# Reading a minibinder's interface with a putative uridine kinase

A histidine on one strand of the target, a putative uridine kinase from *Nyssomyia neivai*, faces the third helix of an 86-residue minibinder. The binder's following loop runs along another target strand, and its first helix meets a target helix. All structures and outcomes here are computed predictions, and none has been checked by experiment.

Target sequence: MHQDWLVIGISGATCSGKTTLATGLRDRLASDPARRTIGCVEVINQDDYFLPEEHPQHQHIDHLGHINWDILTALDMERMCIDVDTILNQPTQACANVLIIEGFLVFNHPYLVEICNPKFHVHVPYEIASARRRTRTYSPPDYTGYFETCVWPMYEKHFQEIKDRTDIRLLNGALASEKCLDYVCDILKQYL

Starting binder: MKELKELLKELQKSHKDDPIFNGAYVKAMALADQLEAVGDSDPELRAELREQFDKQLEVIQYAYLNAMVGGNPDRVVGATAALEAQ

Predicted complex (target, then binder):
Amino acid sequence: MHQDWLVIGISGATCSGKTTLATGLRDRLASDPARRTIGCVEVINQDDYFLPEEHPQHQHIDHLGHINWDILTALDMERMCIDVDTILNQPTQACANVLIIEGFLVFNHPYLVEICNPKFHVHVPYEIASARRRTRTYSPPDYTGYFETCVWPMYEKHFQEIKDRTDIRLLNGALASEKCLDYVCDILKQYL
Amino acid sequence: MKELKELLKELQKSHKDDPIFNGAYVKAMALADQLEAVGDSDPELRAELREQFDKQLEVIQYAYLNAMVGGNPDRVVGATAALEAQ
Repeated sequence: MHQDWLVIGISGATCSGKTTLATGLRDRLASDPARRTIGCVEVINQDDYFLPEEHPQHQHIDHLGHINWDILTALDMERMCIDVDTILNQPTQACANVLIIEGFLVFNHPYLVEICNPKFHVHVPYEIASARRRTRTYSPPDYTGYFETCVWPMYEKHFQEIKDRTDIRLLNGALASEKCLDYVCDILKQYL
Repeated sequence: MKELKELLKELQKSHKDDPIFNGAYVKAMALADQLEAVGDSDPELRAELREQFDKQLEVIQYAYLNAMVGGNPDRVVGATAALEAQ
């Protein structure tokens, strides 16, 4: 049991604003006037755990011949879970500490889904995610059709796996980031 | 504005039978047309129209999310308040 830690999970579609929400939440908690009762505020971003391109664990999209980056096996989940455990087991003062775990497949992982409470999932319609994705640059660049044939179908599959969990609160990722953050902070009053 | 109107049209295709979505959609499209017609010629009217447009967009977005979770607004943060204001 990690009684000294509030573990906030933030999941969401690609380009939903989940990372902006997570960093905004960290910044608000770190600058909160009641800061004397909040100890550490840490963020773990699942995007930091992608396996290198040459890793033998990768699954390939057979009809396209490319790596599927949108599945748990594309991530070093063992290292991510070790890093989470390391944070949760460090010595703490007798005040609340906050760990924010953010990523597109957080609630699809059996360990992470159980330790996060509360849980937030940020969603946007396909058309918004697609438009936002086109303004991003990836290295290597997406091949033609990757978003339509892999990214979004994998997101839909993974959302279907978690959508019936009543402990996941759905957030409107089309809202301005400050409005989503205000809602989250209001909910968190009951936890802090 | 043209890009946003096209997005709303795409979303509407899968929500034709949702009366809350459709009601807000019709209003939003009319307001978008008015915003385009006003342009910068009347800043006070433009601001008023924009506020009304944004309210309809919010309703559209919450109706969409609410449908994804089977119509239970308790699952969607802020949905109950947004939909009741309609």

Each design mutates the parent, the best binder so far, and is compared with it.

## The loop and the helices before it

Q: Will Val77→Trp let the binder engage the target more strongly?

A: No, less strongly, as modelled. The binder's Val77 hydrogen-bonds backbone to backbone with target Leu170 and nestles among target Arg169, Leu171, Tyr183 and Ile187. The mutant cannot be placed reliably; tryptophan is probably too bulky here.

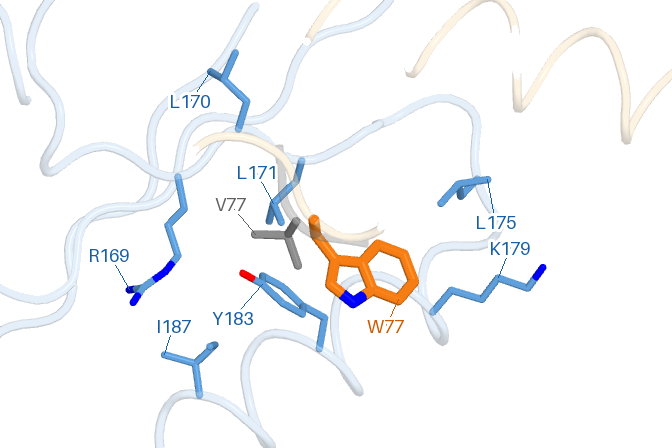
Val77→Trp, with the old side chain gray, the new one orange, and target residues including Leu171, Tyr183 and Ile187 blue. Only one of the repeated predictions is pictured each time, with dashes for its possible hydrogen bonds; a bond that most other predictions lack is treated as absent in the text.

Q: Would Arg75→Thr with Val76→Phe be a gain or a loss for binding?

A: A large predicted loss. In the binder's loop, Arg75 hydrogen-bonds to the target backbone at Lys163, Arg165 and Ile168, while Val76 rests on target Leu170. No dependable pose emerges. Threonine lacks arginine's reach, though either mutation could be responsible.

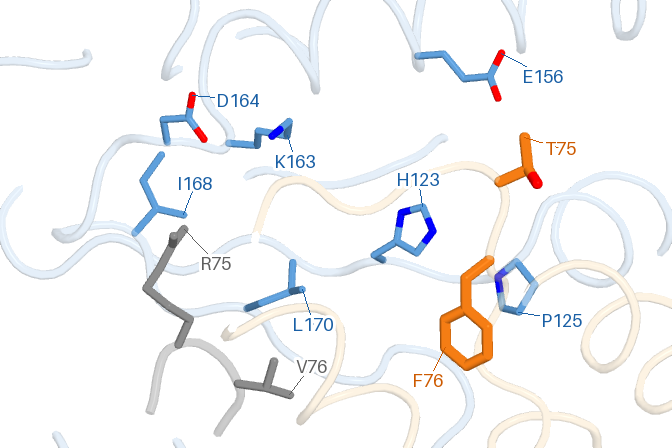
Arg75→Thr and Val76→Phe, overlaid on the parent's pose near target Lys163, Ile168 and Leu170.

Q: True or false: with Leu11→Ile and Leu65→Met, the binder no longer binds as well as the parent.

A: True, it is predicted to bind less well. Binder position 11, in the first helix, only grazes the target either way. In the third helix, Met65 keeps leucine's contacts with target His123 and Asn172 and adds Leu170 and Leu171, so the contacts leave the decline unexplained.

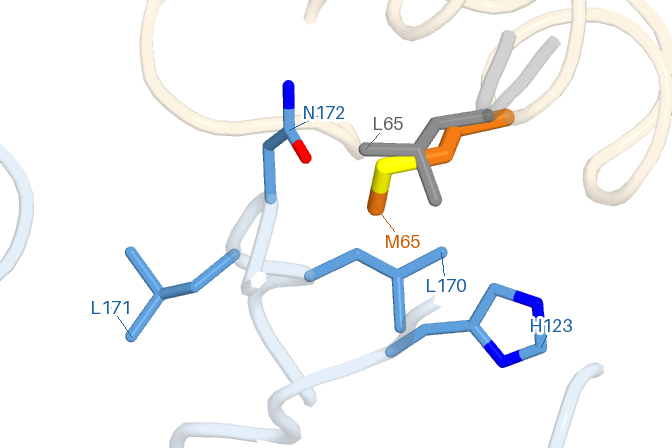
Leu65→Met beside target His123, Leu170, Leu171 and Asn172.

## Charges around the interface

Q: Will Leu7→Glu with Ala81→Gly strengthen the binder's hold?

A: Yes, the predicted hold is stronger, and this design becomes the parent. In the first helix, Leu7 leaned on target Glu127; Glu7 touches target Pro125 and Tyr126 and hydrogen-bonds to the backbone of Tyr126 and Glu127. Carboxylates suit backbone amides, which may help. Binder position 81, in the fourth helix, makes no lasting contact but could still contribute.

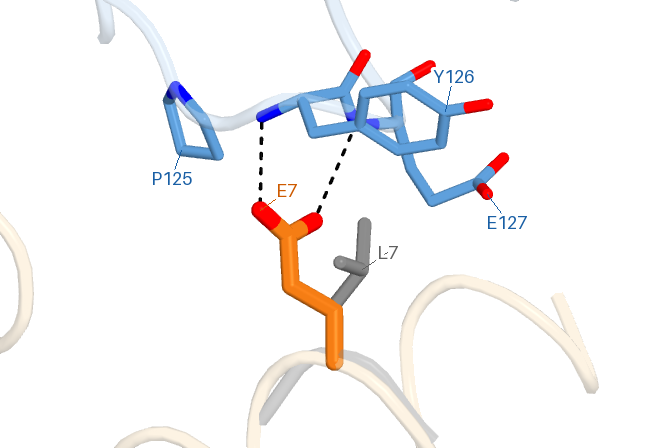
Leu7→Glu near target Pro125, Tyr126 and Glu127, with the old binder overlaid on the new pose.

Q: Would Glu58→Asp be a gain or a loss?

A: A large loss in predicted binding. From the third helix, Glu58 forms a salt bridge with target Lys179, makes a backbone hydrogen bond with Asn172, and touches Ala174 and Leu175. The mutant's placement is uncertain. Aspartate keeps the charge but is one carbon shorter, suggesting that reach matters.

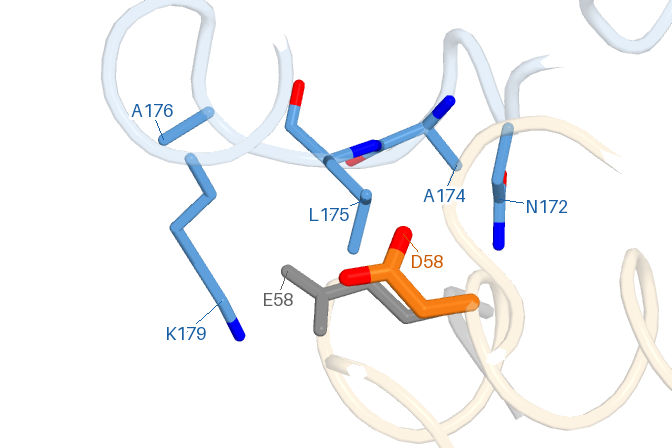
Glu58→Asp, overlaid on the parent's pose near target Asn172 and Lys179.

Q: True or false: with Glu3→Lys and Arg75→Tyr, the binder falls short of the parent.

A: True, it is expected to bind far less well, and has no trustworthy pose. The parent's Glu3, in the first helix, touches target Glu127, where lysine might seem welcome. Tyrosine, however, cannot reproduce arginine's fan of hydrogen bonds to the target backbone, a plausible but unisolated cause.

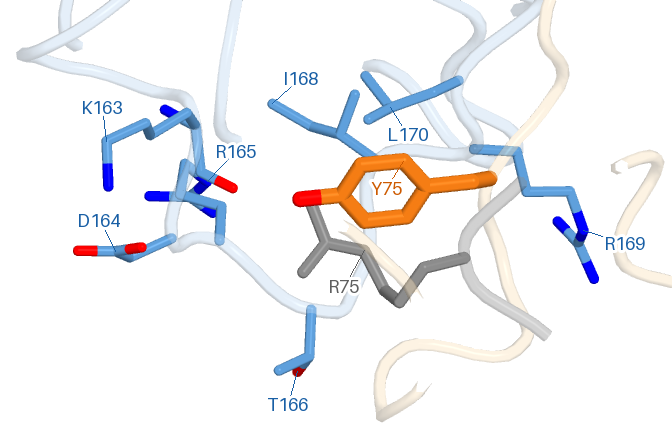
Arg75→Tyr, overlaid on the parent's pose near target Lys163, Arg165 and Ile168.

## Side-chain packing along the helices

Q: Will Glu3→Tyr with Met68→Asp let the binder engage more strongly?

A: No, far less strongly in the prediction. The parent's Glu3 meets target Glu127, and its third-helix Met68 lies against target Phe159 and Lys163. The new arrangement is unresolved, but pressing a charge against phenylalanine is probably costly.

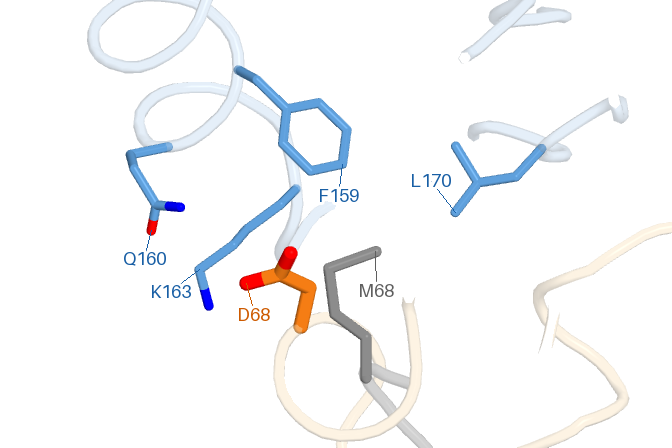
Met68→Asp beside target Phe159 and Lys163.

Q: Would Tyr62→Ser with Val76→Thr be a gain or a loss?

A: A large computed loss. The binder's Tyr62, in the third helix, covers target Asn172 and Leu175, and its Val76 touches target Leu170. The mutant finds no convincing pose. Shrinking one side chain and making the other polar could each weaken packing.

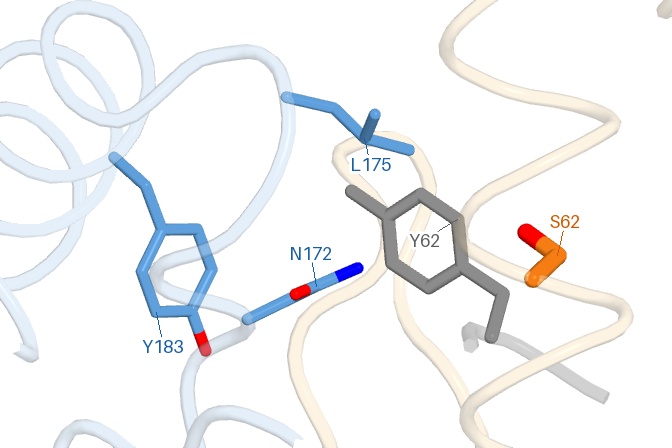
Tyr62→Ser near target Asn172, Leu175 and Tyr183.

Q: True or false: with Glu7→Ala, the binder no longer binds as well as the parent.

A: False; it is predicted to bind better, and alanine is carried forward. Ala7 gives up glutamate's hydrogen bonds to the target backbone and simply touches target Glu127. Meanwhile binder Leu11 and Tyr64 settle against target Pro125, which may more than repay the lost bonds.

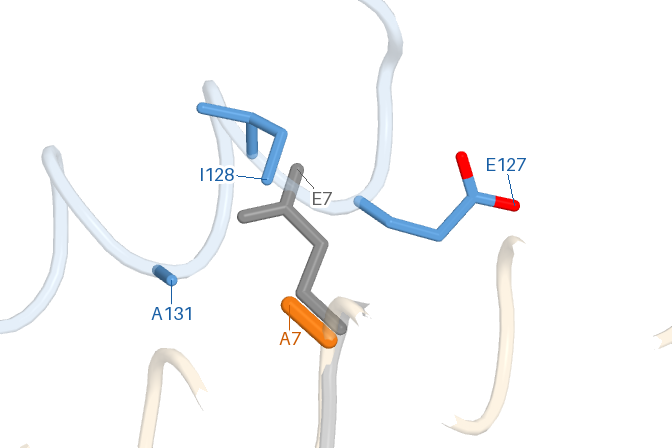
Glu7→Ala near target Glu127, Ile128 and Ala131, with the old binder overlaid on the new pose.

Q: Will Met68→Leu with Pro73→Ser tighten binding?

A: Yes, modelled binding is tighter, and both mutations stay. Binder Met68 touched target His123 and Phe159; Leu68 meets Phe159 and Lys163. Leucine may offer a less flexible hydrophobic partner for the ring. Binder loop position 73 has no steady contact either way, but its share cannot be separated.

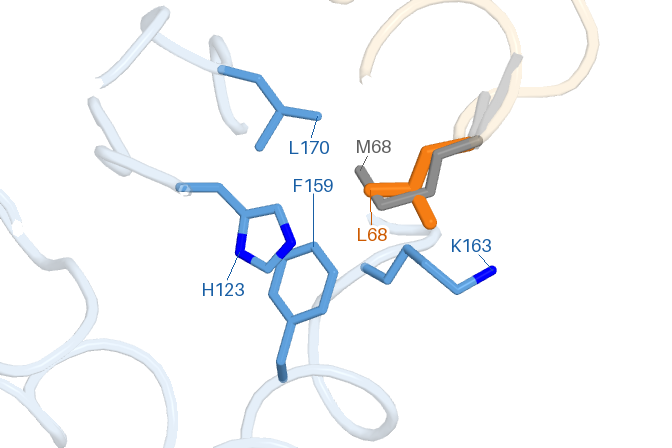
Met68→Leu beside target His123, Phe159 and Lys163.

Q: Would Leu4→Phe with Glu10→Pro be a gain or a loss?

A: A predicted loss. Binder Leu4 only skimmed the target, whereas Phe4 lies against target Ala131 and Arg132. Binder position 10 brushes target Glu127 before and after. Proline may disturb the first helix enough to outweigh the added contact.

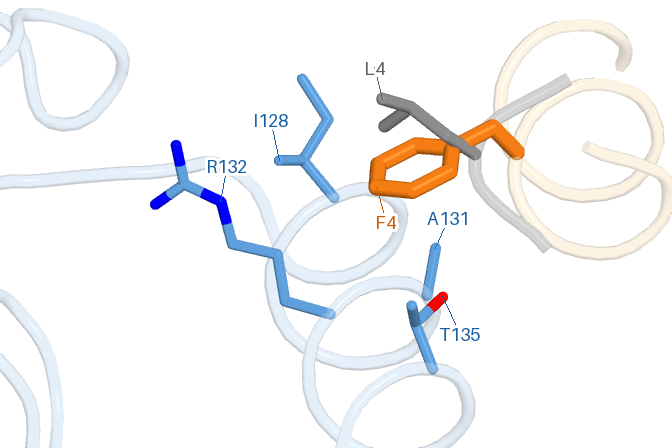
Leu4→Phe near target Ile128, Ala131 and Arg132.

## Around the target's histidine

Q: True or false: Leu65→Phe with Leu68→Ile leaves the binder weaker than the parent.

A: True, much weaker by prediction. Binder Phe65 keeps target His123 but trades Asn172 for Leu170, while binder Ile68 keeps target Phe159 and loses Lys163. The binder's Glu58 and Tyr62 also lose contacts with target Asn172, so the larger ring may be displacing the helix.

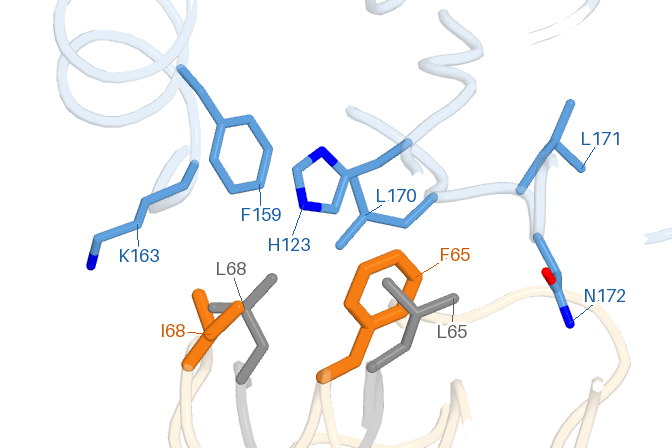
Leu65→Phe and Leu68→Ile near target His123, Phe159 and Leu170.

Q: Will Tyr64→Glu with Leu65→Asn let the binder engage more strongly?

A: No, computed binding is far weaker. In the third helix, Tyr64 hydrogen-bonds to target His123 and lies against it and Pro125, while Leu65 touches target His123 and Asn172. The mutant's pose is unclear; smaller, polar replacements probably dismantle this packing.

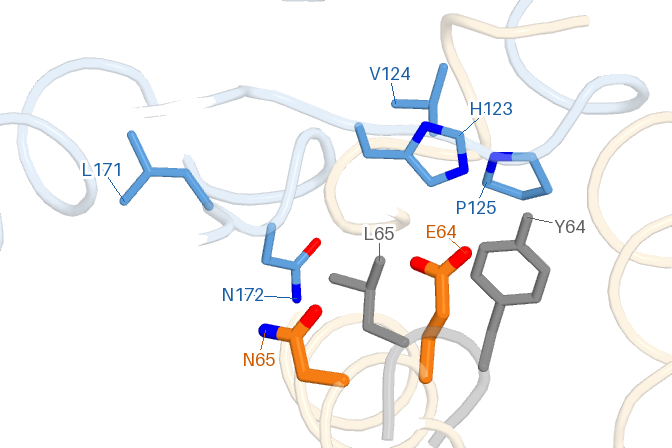
Tyr64→Glu and Leu65→Asn, overlaid on the parent's pose near target His123, Pro125 and Asn172.

Q: Would Glu10→Leu with Tyr64→Lys be a gain or a loss?

A: A large loss, as modelled. Binder Leu10 makes fuller contact with target Glu127. Binder Lys64 still reaches target Pro125 but loses tyrosine's hydrogen bond and packing with His123, which seems the likelier cause.

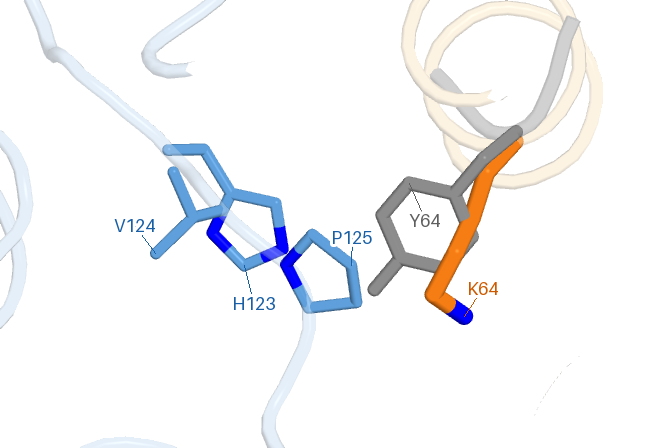
Tyr64→Lys beside target His123, Val124 and Pro125.

## Near target Glu127 and Ala174

Q: True or false: with Ala7→Glu and Gln61→Asn, the binder no longer matches the parent.

A: True, it is predicted to bind far less well. Binder position 7 leaves target Glu127 for Ile128 and a salt bridge with Arg132. Position 61, in the third helix, moves from target Ala174 to Leu175. The whole pose shifts and binder Glu58 loses its backbone hydrogen bond with target Asn172, perhaps costing more than the new bridge supplies.

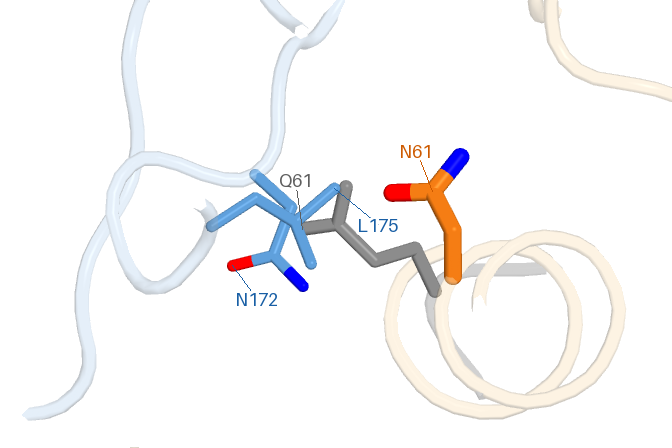
Gln61→Asn near target Asn172 and Leu175, with the old binder overlaid on the new pose.

Q: Will Ala7→Glu with Gln61→Gly let the binder engage more strongly?

A: Yes, more strongly in the prediction, making this the parent. Binder Glu7 keeps alanine's contact with target Glu127 and adds a hydrogen bond to Ser130 and a salt bridge with Arg134. Binder Gly61 only grazes target Asn172 and Ala174. This design differs from the previous one only at position 61, so glycine may permit a seating that asparagine disrupts. Glutamate's own contribution is not isolated.

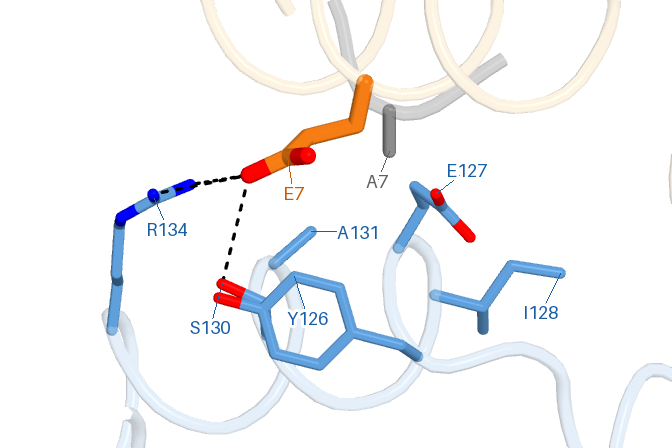
Ala7→Glu beside target Glu127, Ser130 and Arg134.

Q: Would Glu10→Gln be a gain or a loss?

A: Neither one; predicted binding is about the same, and the parent stays. Both side chains scarcely reach target Glu127, which may be why removing the charge matters little.

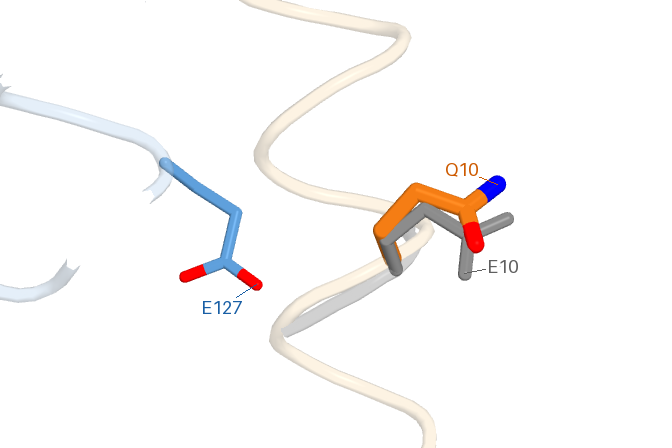
Glu10→Gln near target Glu127.

Q: True or false: with Leu57→Asn, the binder no longer binds as well as the parent.

A: True, it is expected to bind less well. This third-helix position only brushes target Ala174 either way, so its own contacts explain little. The effect may be indirect: binder Glu7 loses its hydrogen bond to target Ser130, although binder Arg75 gains one to the backbone of target Ile168.

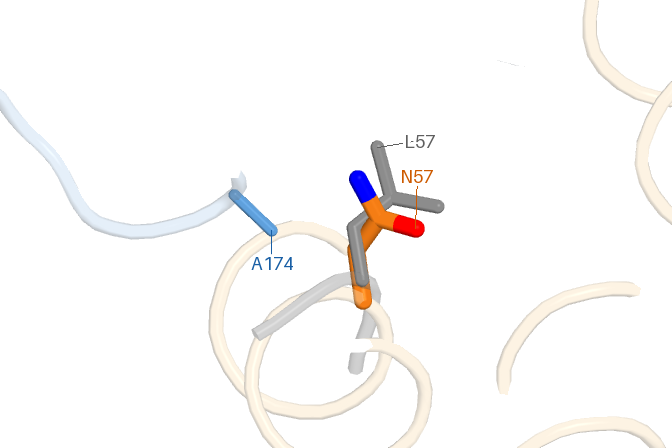
Leu57→Asn near target Ala174.

## The whole interface

The best design comes from Ala7→Glu with Gln61→Gly. Relative to the start, it carries Leu7→Glu, Gln61→Gly, Met68→Leu, Pro73→Ser and Ala81→Gly, and it is predicted to bind far better, with a confidently modelled interface.

Final binder: MKELKEELKELQKSHKDDPIFNGAYVKAMALADQLEAVGDSDPELRAELREQFDKQLEVIGYAYLNALVGGNSDRVVGATGALEAQ

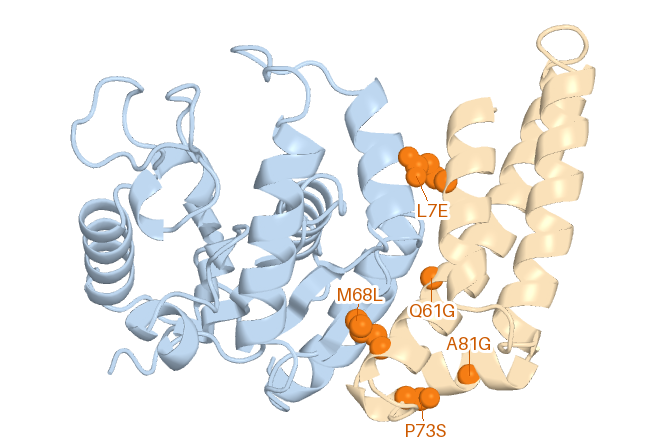
The final complex, with the target pale blue, the binder pale orange and side chains that differ from the start as orange spheres.

In the binder's loop, the predictions favor arginine at 75 to bond with the target backbone, and compact valines at 76 and 77 along the strand bearing target Leu170. On the third helix, they favor a full-length glutamate at 58 for target Lys179, tyrosine at 62 over target Asn172 and Leu175, tyrosine at 64 and leucine at 65 around target His123, and leucine at 68 against target Phe159. Binder position 7 depends on context: alanine beats glutamate in one setting, yet glutamate reaching target Ser130 and Arg134 does well alongside glycine at 61.

Many of these preferences rest on paired mutations. With that caution, the predictions argue against shortening the binder's Glu58, replacing its Arg75, crowding positions 65 or 77, putting charged or small polar groups at its packing positions, and introducing asparagine at 57 or 61 or proline within the first helix.